Side-chain replacements in a nanobody modelled against an isochorismatase

The target was an isochorismatase of siderophore biosynthesis from Actinomycetes, or possibly one domain of it: MSLTLDQLRADVADVLGEDPADIPADENLVDYGLDSVRLMTLLGRWRRDHGVTASFADLAEQPALEKWVPLLAQGA

The starting binder was this nanobody (VHH), numbered sequentially along the chain: QVQLVESGGGLVQAGGSLRLSCAASGSTFSFDIMGWYRQAPGKQREVVATSTSDGFTIYADSVKGRFTISRDNDKNTVDLQMNNLKPEDTADYYCRAFREDDYGRTYDYWGQGTQVTVSS

In silico complex, binder last:
Amino acid sequence: MSLTLDQLRADVADVLGEDPADIPADENLVDYGLDSVRLMTLLGRWRRDHGVTASFADLAEQPALEKWVPLLAQGA
Amino acid sequence: QVQLVESGGGLVQAGGSLRLSCAASGSTFSFDIMGWYRQAPGKQREVVATSTSDGFTIYADSVKGRFTISRDNDKNTVDLQMNNLKPEDTADYYCRAFREDDYGRTYDYWGQGTQVTVSS
């Protein structure tokens, strides 16, 4: 049910066109090319495939994988 | 067919202000994201500011406190108020409108751009 850090990294890397190994867990993803459109694309995918309930605003405030894990691990 | 029409660019002195406007015509739907991007000579296109349809905004660090994005969902317009302009703000400015439906289909449109030149 919950997205793992590795799954998040892979999805982010895919949207950015980067190697997952180049996507840090603790840095601001805006510095790696994330913008609102790419974030909306990821969120739409996660809502459809994993039933994620986090809002766009929740993710956009601190756009880093480690900050996203607890927000996207919502299985409850 | 959807078209994005930008206006408001031009030449301005450092410290001055400009207001960019963009209208999306030909759409039967509203957009999830509308925003402004820019590209300076020899550089990659970068985000300046975006707004979701419910008003959540994201600004590049370099423009925070100086630029204000606003949109009118009923008119499908997005504006960028640019204050305290600096020479490094010189670029082509592009309007973007984006929507993703429930099935993952995307509708992603760009304007032709409007030039902003800030002289010292």

All structures and binding effects described here were predicted by computation, and none was measured experimentally.

The first design, p.Asp101Asn, left the modelled interaction essentially unchanged. Binder Asp101, in CDR3, had only grazed target Arg48, and asparagine made no lasting contact, so this negative charge appeared to contribute little. The starting sequence remained the current lead.

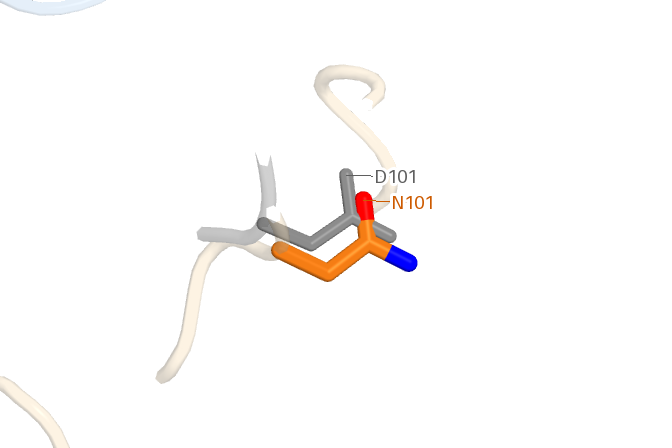
The p.Asp101Asn site, with no target residue near enough to draw; close-ups show the old side chain in gray, the new one in orange and target residues in blue. These views use one predicted model apiece and draw its polar contacts as dashes; some don't hold up in repeat predictions, and the text doesn't count them.

The CDR3 pair p.Arg96Tyr/p.Tyr103Arg was strongly disfavored by the calculation. Binder Arg96 had formed a salt bridge with target Asp35 and rested against target Val37, whereas binder Tyr103 only brushed target Arg48. The variant could not be placed reliably on the target. Losing the charge opposite Asp35 was a plausible cause, although the two replacements were not separated.

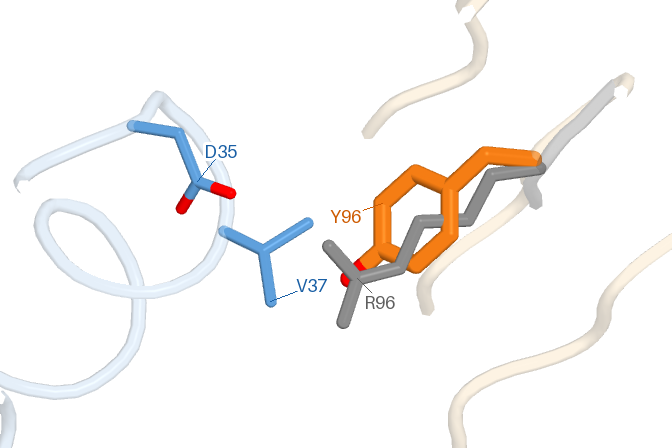
The p.Arg96Tyr replacement, overlaid on the earlier pose, with target Asp35 and Val37.

With p.Thr52Ile, in CDR2, the modelled interface neither improved nor deteriorated. Isoleucine lay against target Phe56 as threonine had, while hydrogen bonds from binder Tyr37 to target Asp35 and from binder Thr50 to target Ser36 disappeared. Any benefit of a more hydrophobic side chain may have been offset by these losses, and the replacement was not kept.

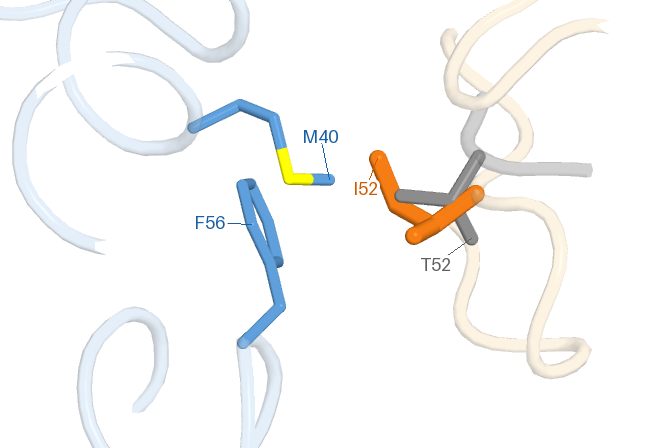
The p.Thr52Ile replacement with target Met40 and Phe56.

The modelled interaction got weaker with p.Phe56Tyr/p.Arg96Gln. The binder's Phe56, in CDR2, had covered a nonpolar helical patch made of the target's own Phe56, Ala57 and Ala60. The variant, which had no dependable pose, added a hydroxyl to that ring and again removed the charge facing target Asp35. Either could have been responsible, but both designs lacking Arg96 had fared poorly.

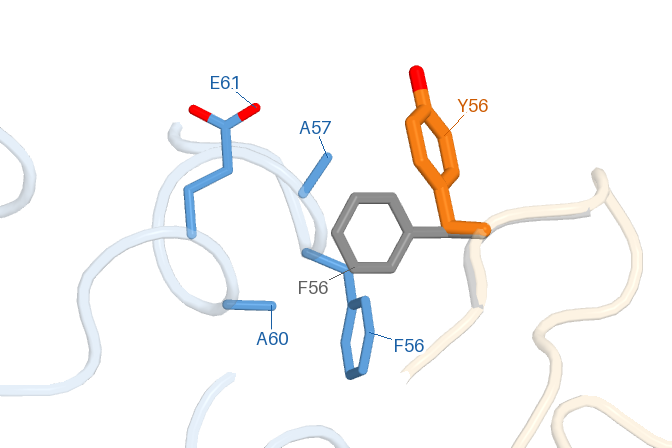
The p.Phe56Tyr replacement, overlaid on the earlier pose, with target Phe56, Ala57, Ala60 and Glu61.

Combining p.Ile33Val/p.Phe56His made no appreciable difference to the predicted stability of the complex. In CDR1, valine preserved isoleucine's contacts with target Ser36, Val37 and Met40, while histidine retained target Phe56 and Ala57 but not Ala60. Binder Thr50 gained a hydrogen bond to the backbone of target Ser36, and binder Thr52 reached target Met40. The smaller side chains seemed tolerated together, but the current lead stood.

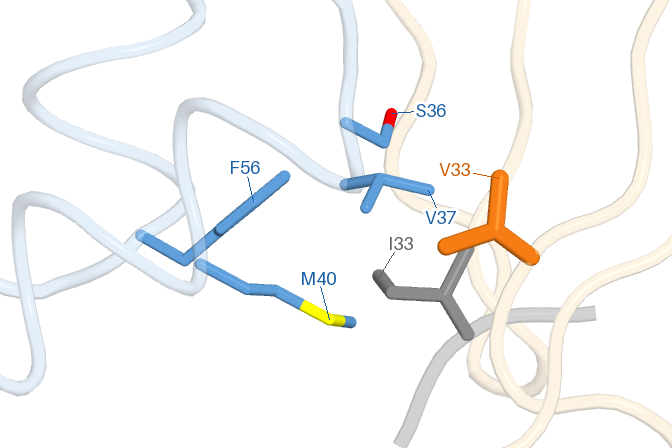
The p.Ile33Val replacement with target Ser36, Val37, Met40 and Phe56.

The modelled interface improved with p.Ile33Val/p.Thr57Ala, which became the current lead. Binder Val33 touched target Ser36 and Val37 but no longer Met40, and CDR2 position 57 made no persistent contact as either threonine or alanine. Elsewhere, binder Asp32 met target Met40, binder Val47 met target Gly33, and binder Thr50 settled against target Asp35, while binder Phe56 lost target Ala60. This suggested a small reseating of the nanobody that could not be credited to either replacement alone.

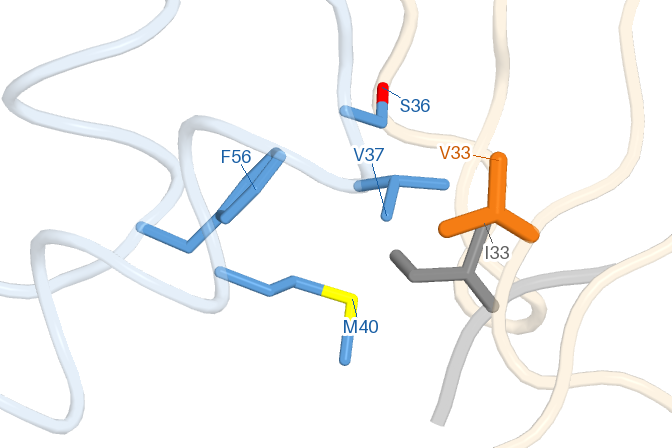
The p.Ile33Val replacement with target Ser36, Val37, Met40 and Phe56 drawn around it.

Next, p.Asp32Tyr was predicted to destabilize the complex and was set aside. Binder Asp32, in CDR1, had leaned on target Met40, and the tyrosine variant yielded no trustworthy pose. Aromatic rings often pair well with methionine, but this site may have lacked room for one.

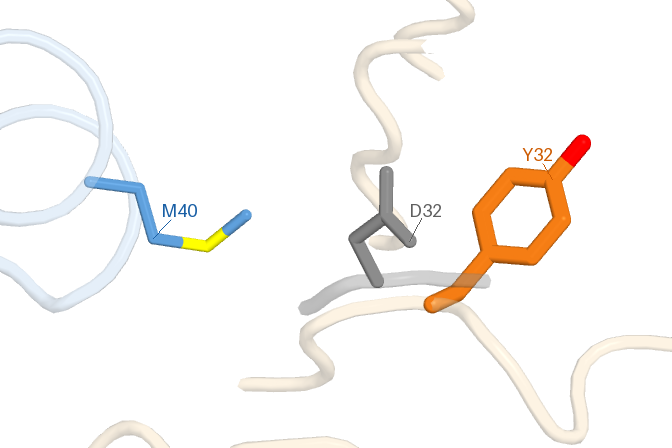
The p.Asp32Tyr replacement with target Met40.

The CDR3 replacement p.Phe98Ile made the modelled interaction much weaker. Binder Phe98 had rested on target Val37, and with isoleucine the binding pose became uncertain. Since both residues are hydrophobic, the result pointed to shape: a side chain branched close to the backbone probably could not reproduce the reach and flat face of the ring.

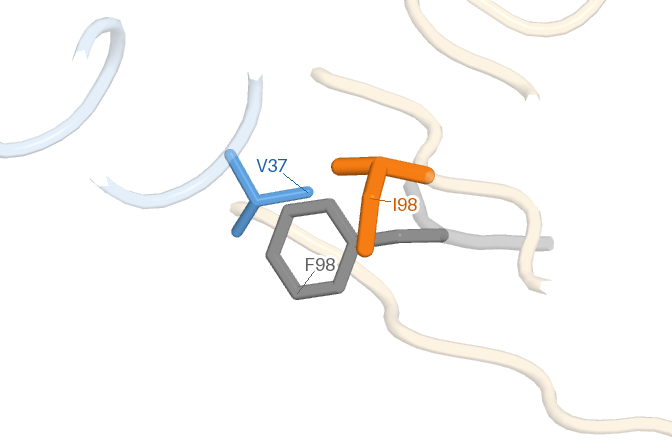
The p.Phe98Ile replacement with target Val37.

The calculation strongly favored p.Ile58Leu, in CDR2, and this design became the current lead. Binder Ile58 had contacted target Val30, Asp35 and Ala60. Leucine kept these and added target Leu34, Leu39 and Pro63, although binder Asp61 lost its contact with target Asp31. Leucine has the same volume as isoleucine but branches farther from the backbone, which apparently let it fill this largely hydrophobic pocket more completely.

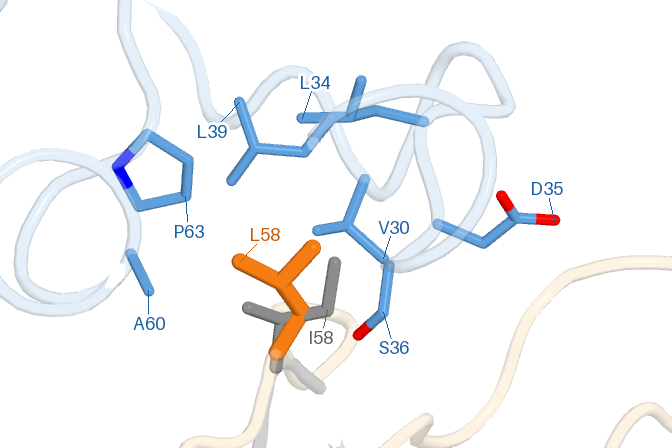
The p.Ile58Leu replacement with target Val30, Leu34, Asp35, Ser36, Leu39, Ala60 and Pro63.

With p.Asp32Glu/p.Ser51Phe, the modelled interface deteriorated. The longer glutamate only skimmed target Met40, and phenylalanine in CDR2 made no more than the marginal contact with target Ser36 that serine had. Binder Leu58 gained target Ser36 but lost Leu34 and Leu39, the backbone of binder Thr50 lost its hydrogen bond to Ser36, and binder Asp61 regained target Asp31. The added bulk may have eased Leu58 partly out of its pocket, though which replacement did so was unresolved.

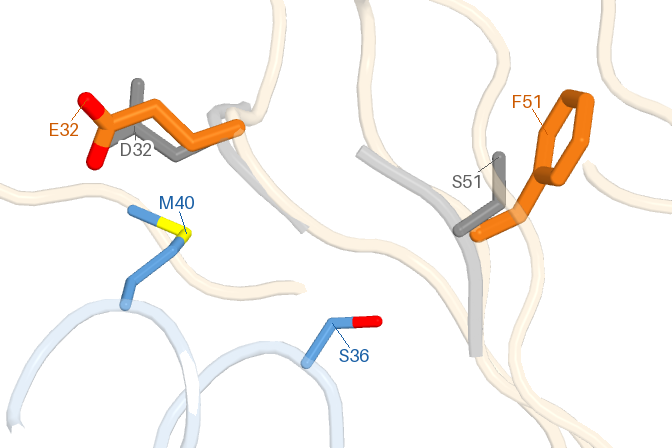
The p.Asp32Glu/p.Ser51Phe replacements with target Ser36 and Met40.

A large destabilization of the complex was predicted for p.Leu58Glu. The pocket contacts of binder Leu58 gave way to a model with no reliable placement. Glutamate would have buried a negative charge among nonpolar side chains and beside target Asp35, a likely reason for the penalty.

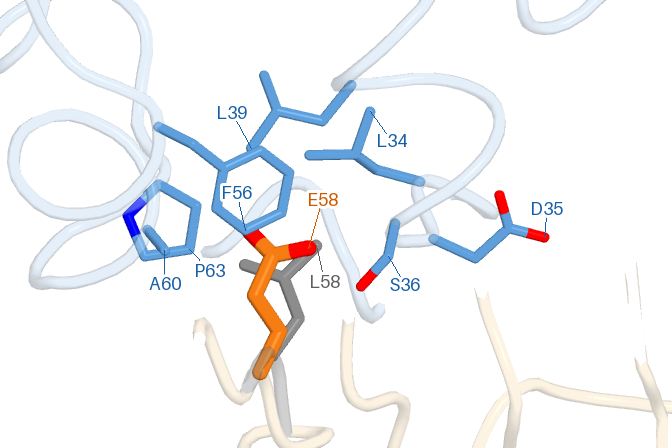
The p.Leu58Glu replacement, overlaid on the earlier pose, with target Leu34, Asp35, Ser36, Leu39, Phe56, Ala60 and Pro63.

The calculation was indifferent to p.Arg99His, and the current lead was retained. Neither side chain at this CDR3 position engaged the target consistently. Unlike binder Arg96, this arginine had no acidic partner across the interface, which probably made it dispensable.

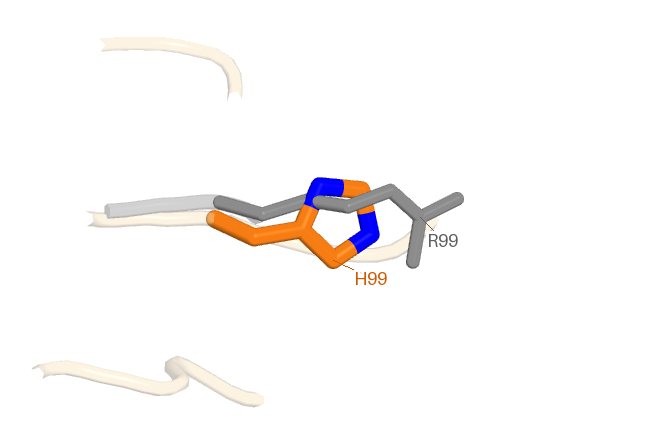
The p.Arg99His site, with no target residue near enough to draw.

The modelled interface deteriorated sharply with p.Leu58Val/p.Phe98Val. Binder Val58 reached only target Val30, Asp35 and Ala60, as isoleucine once had, and binder Val98 still touched target Val37. Binder Asp32 also parted from target Met40, and binder Tyr37 no longer rested against target Asp35. Their shares of the loss were unknown, but both replacements introduced a short, early-branching side chain where isoleucine had already proved inferior.

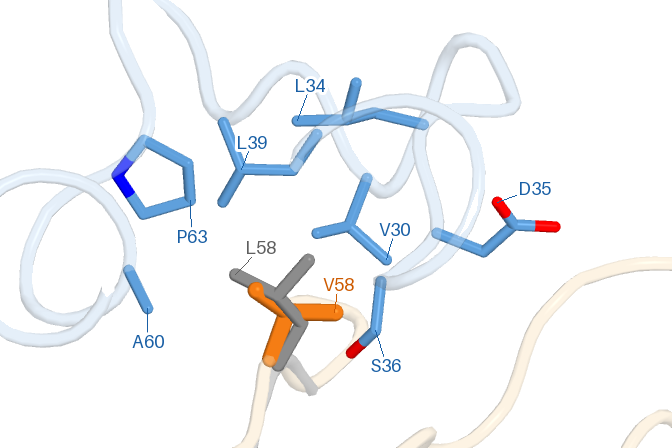
The p.Leu58Val replacement with target Val30, Leu34, Asp35, Ser36, Leu39, Ala60 and Pro63.

The pair p.Val33Ala/p.Ala57Val was disfavored by the calculation. Where binder Val33 had sat firmly on target Ser36 and Val37, alanine merely grazed them and Met40, and position 57 stayed at the fringe of target Ala60. Also lost were the contacts of binder Asp32 with target Met40 and binder Leu58 with target Leu34, and the hydrogen bond from the Thr50 backbone to target Ser36. Alanine may have been too small at position 33, although an effect of Val57 could not be excluded.

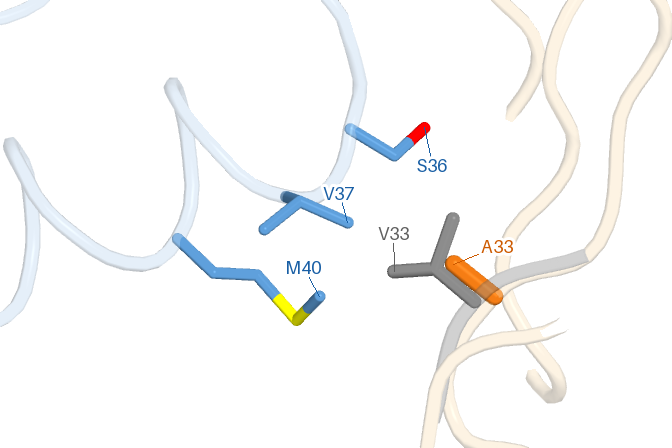
The p.Val33Ala replacement with target Ser36, Val37 and Met40.

For p.Phe98Met, the modelled interaction got weaker, though less drastically than with isoleucine. Methionine maintained the contact with target Val37, but binder Asp32 lost target Met40. A long, flexible side chain seemed to substitute only partly for the rigid aromatic ring, and Phe98 was retained.

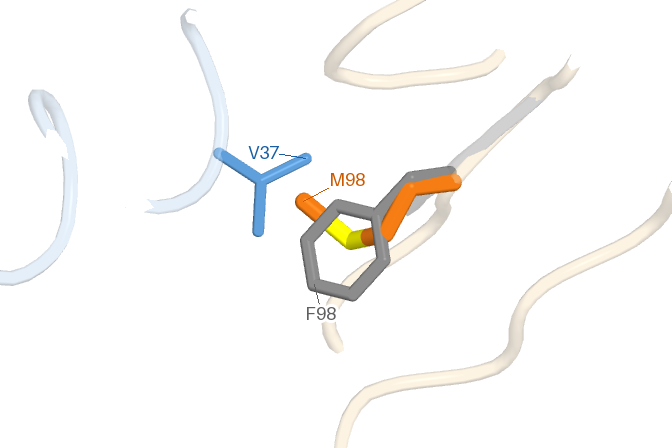
The p.Phe98Met replacement with target Val37.

The replacement p.Phe56Ile was predicted to stabilize the complex and was carried into the current lead. Isoleucine contacted target Phe56 and Ala57, just as the binder's phenylalanine had. Binder Leu58 exchanged target Leu34 for Ser36, and the Thr50 backbone lost its hydrogen bond to Ser36. These contacts did not explain the gain, though a compact aliphatic group may have fitted the helix surface better.

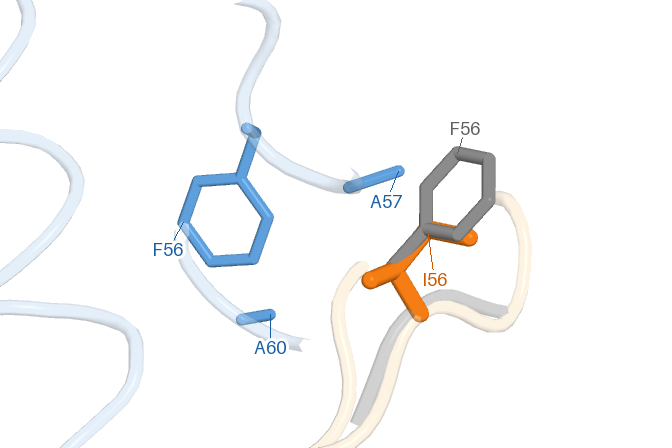
The p.Phe56Ile replacement with target Phe56, Ala57 and Ala60.

Introducing p.Ser51Glu had no clear effect on the modelled interaction and was not adopted. Binder position 51 remained at the margin of target Ser36, where the new charge apparently brought neither benefit nor penalty.

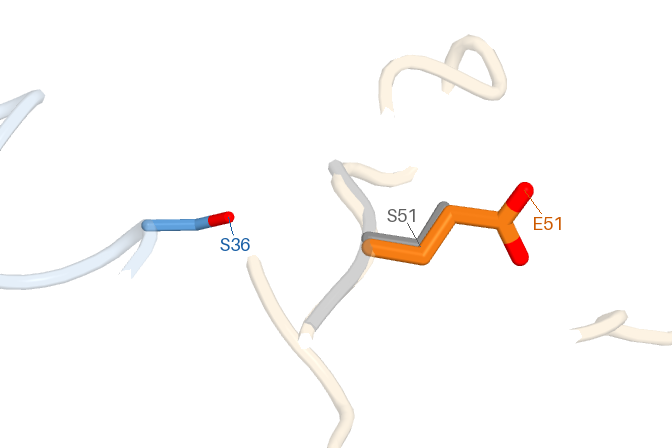
The p.Ser51Glu replacement with target Ser36.

With p.Ile56Val, the predicted stability of the complex stayed about the same, so isoleucine was kept. Valine touched the same target residues, Phe56 and Ala57, suggesting that isoleucine's additional carbon mattered little.

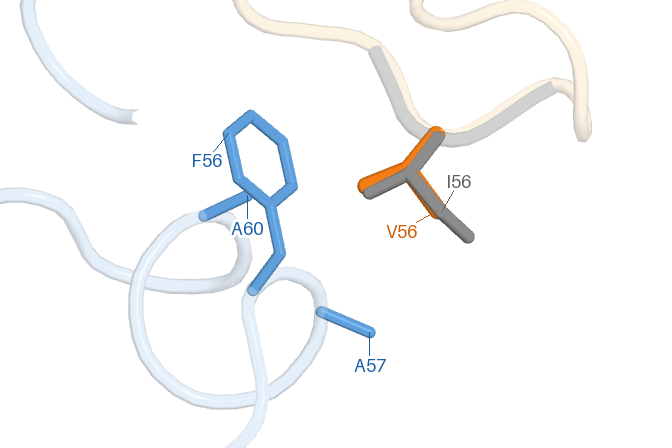
The p.Ile56Val replacement with target Phe56, Ala57 and Ala60.

The best design overall carried p.Ile33Val/p.Phe56Ile/p.Thr57Ala/p.Ile58Leu. It had a confidently modelled interface and was strongly favored over the starting nanobody by the calculation. Its sequence was: QVQLVESGGGLVQAGGSLRLSCAASGSTFSFDVMGWYRQAPGKQREVVATSTSDGIALYADSVKGRFTISRDNDKNTVDLQMNNLKPEDTADYYCRAFREDDYGRTYDYWGQGTQVTVSS

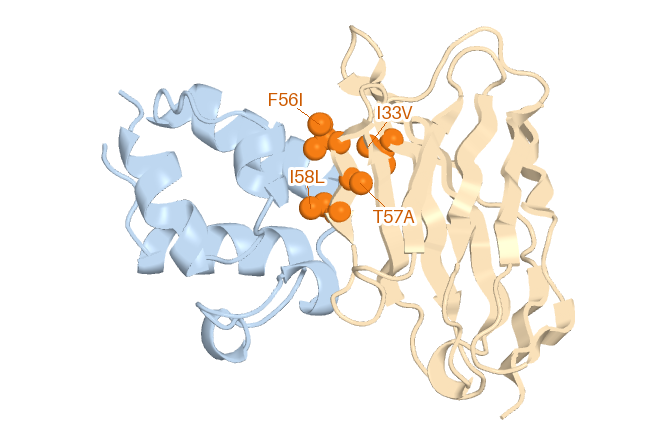
The whole final complex, with the target in pale blue, the binder in pale orange and side chains that differ from the start as orange spheres.

Taken together, the predictions favored an interface anchored by leucine at binder position 58, in the pocket lined by target Val30, Leu39, Ala60 and Pro63, and by phenylalanine at position 98, against target Val37. They preferred a compact aliphatic residue, isoleucine or valine, at position 56 over target Phe56 and Ala57, and accommodated valine at position 33 against target Ser36 and Val37. The short Asp32 beside target Met40 and the small Ala57 of the binder were also retained, the latter without being tested alone.

Polar contacts in the best model centered on target Asp35, which formed a salt bridge with binder Arg96 and a hydrogen bond with framework Tyr37, and on target Ser36, hydrogen-bonded to binder Thr50. Binder Tyr59 and Asp61 added hydrogen bonds to target Asn28, although these two positions were never varied.

The predictions argued against a negative charge at binder position 58, isoleucine or valine at 58 or 98, methionine at 98, and a bulky ring at 32. Removing Arg96, lengthening Asp32 to glutamate and shrinking Val33 to alanine also appeared unfavorable, but only on the evidence of paired replacements. Single replacements at binder positions 51, 52, 99 and 101 offered no predicted gain.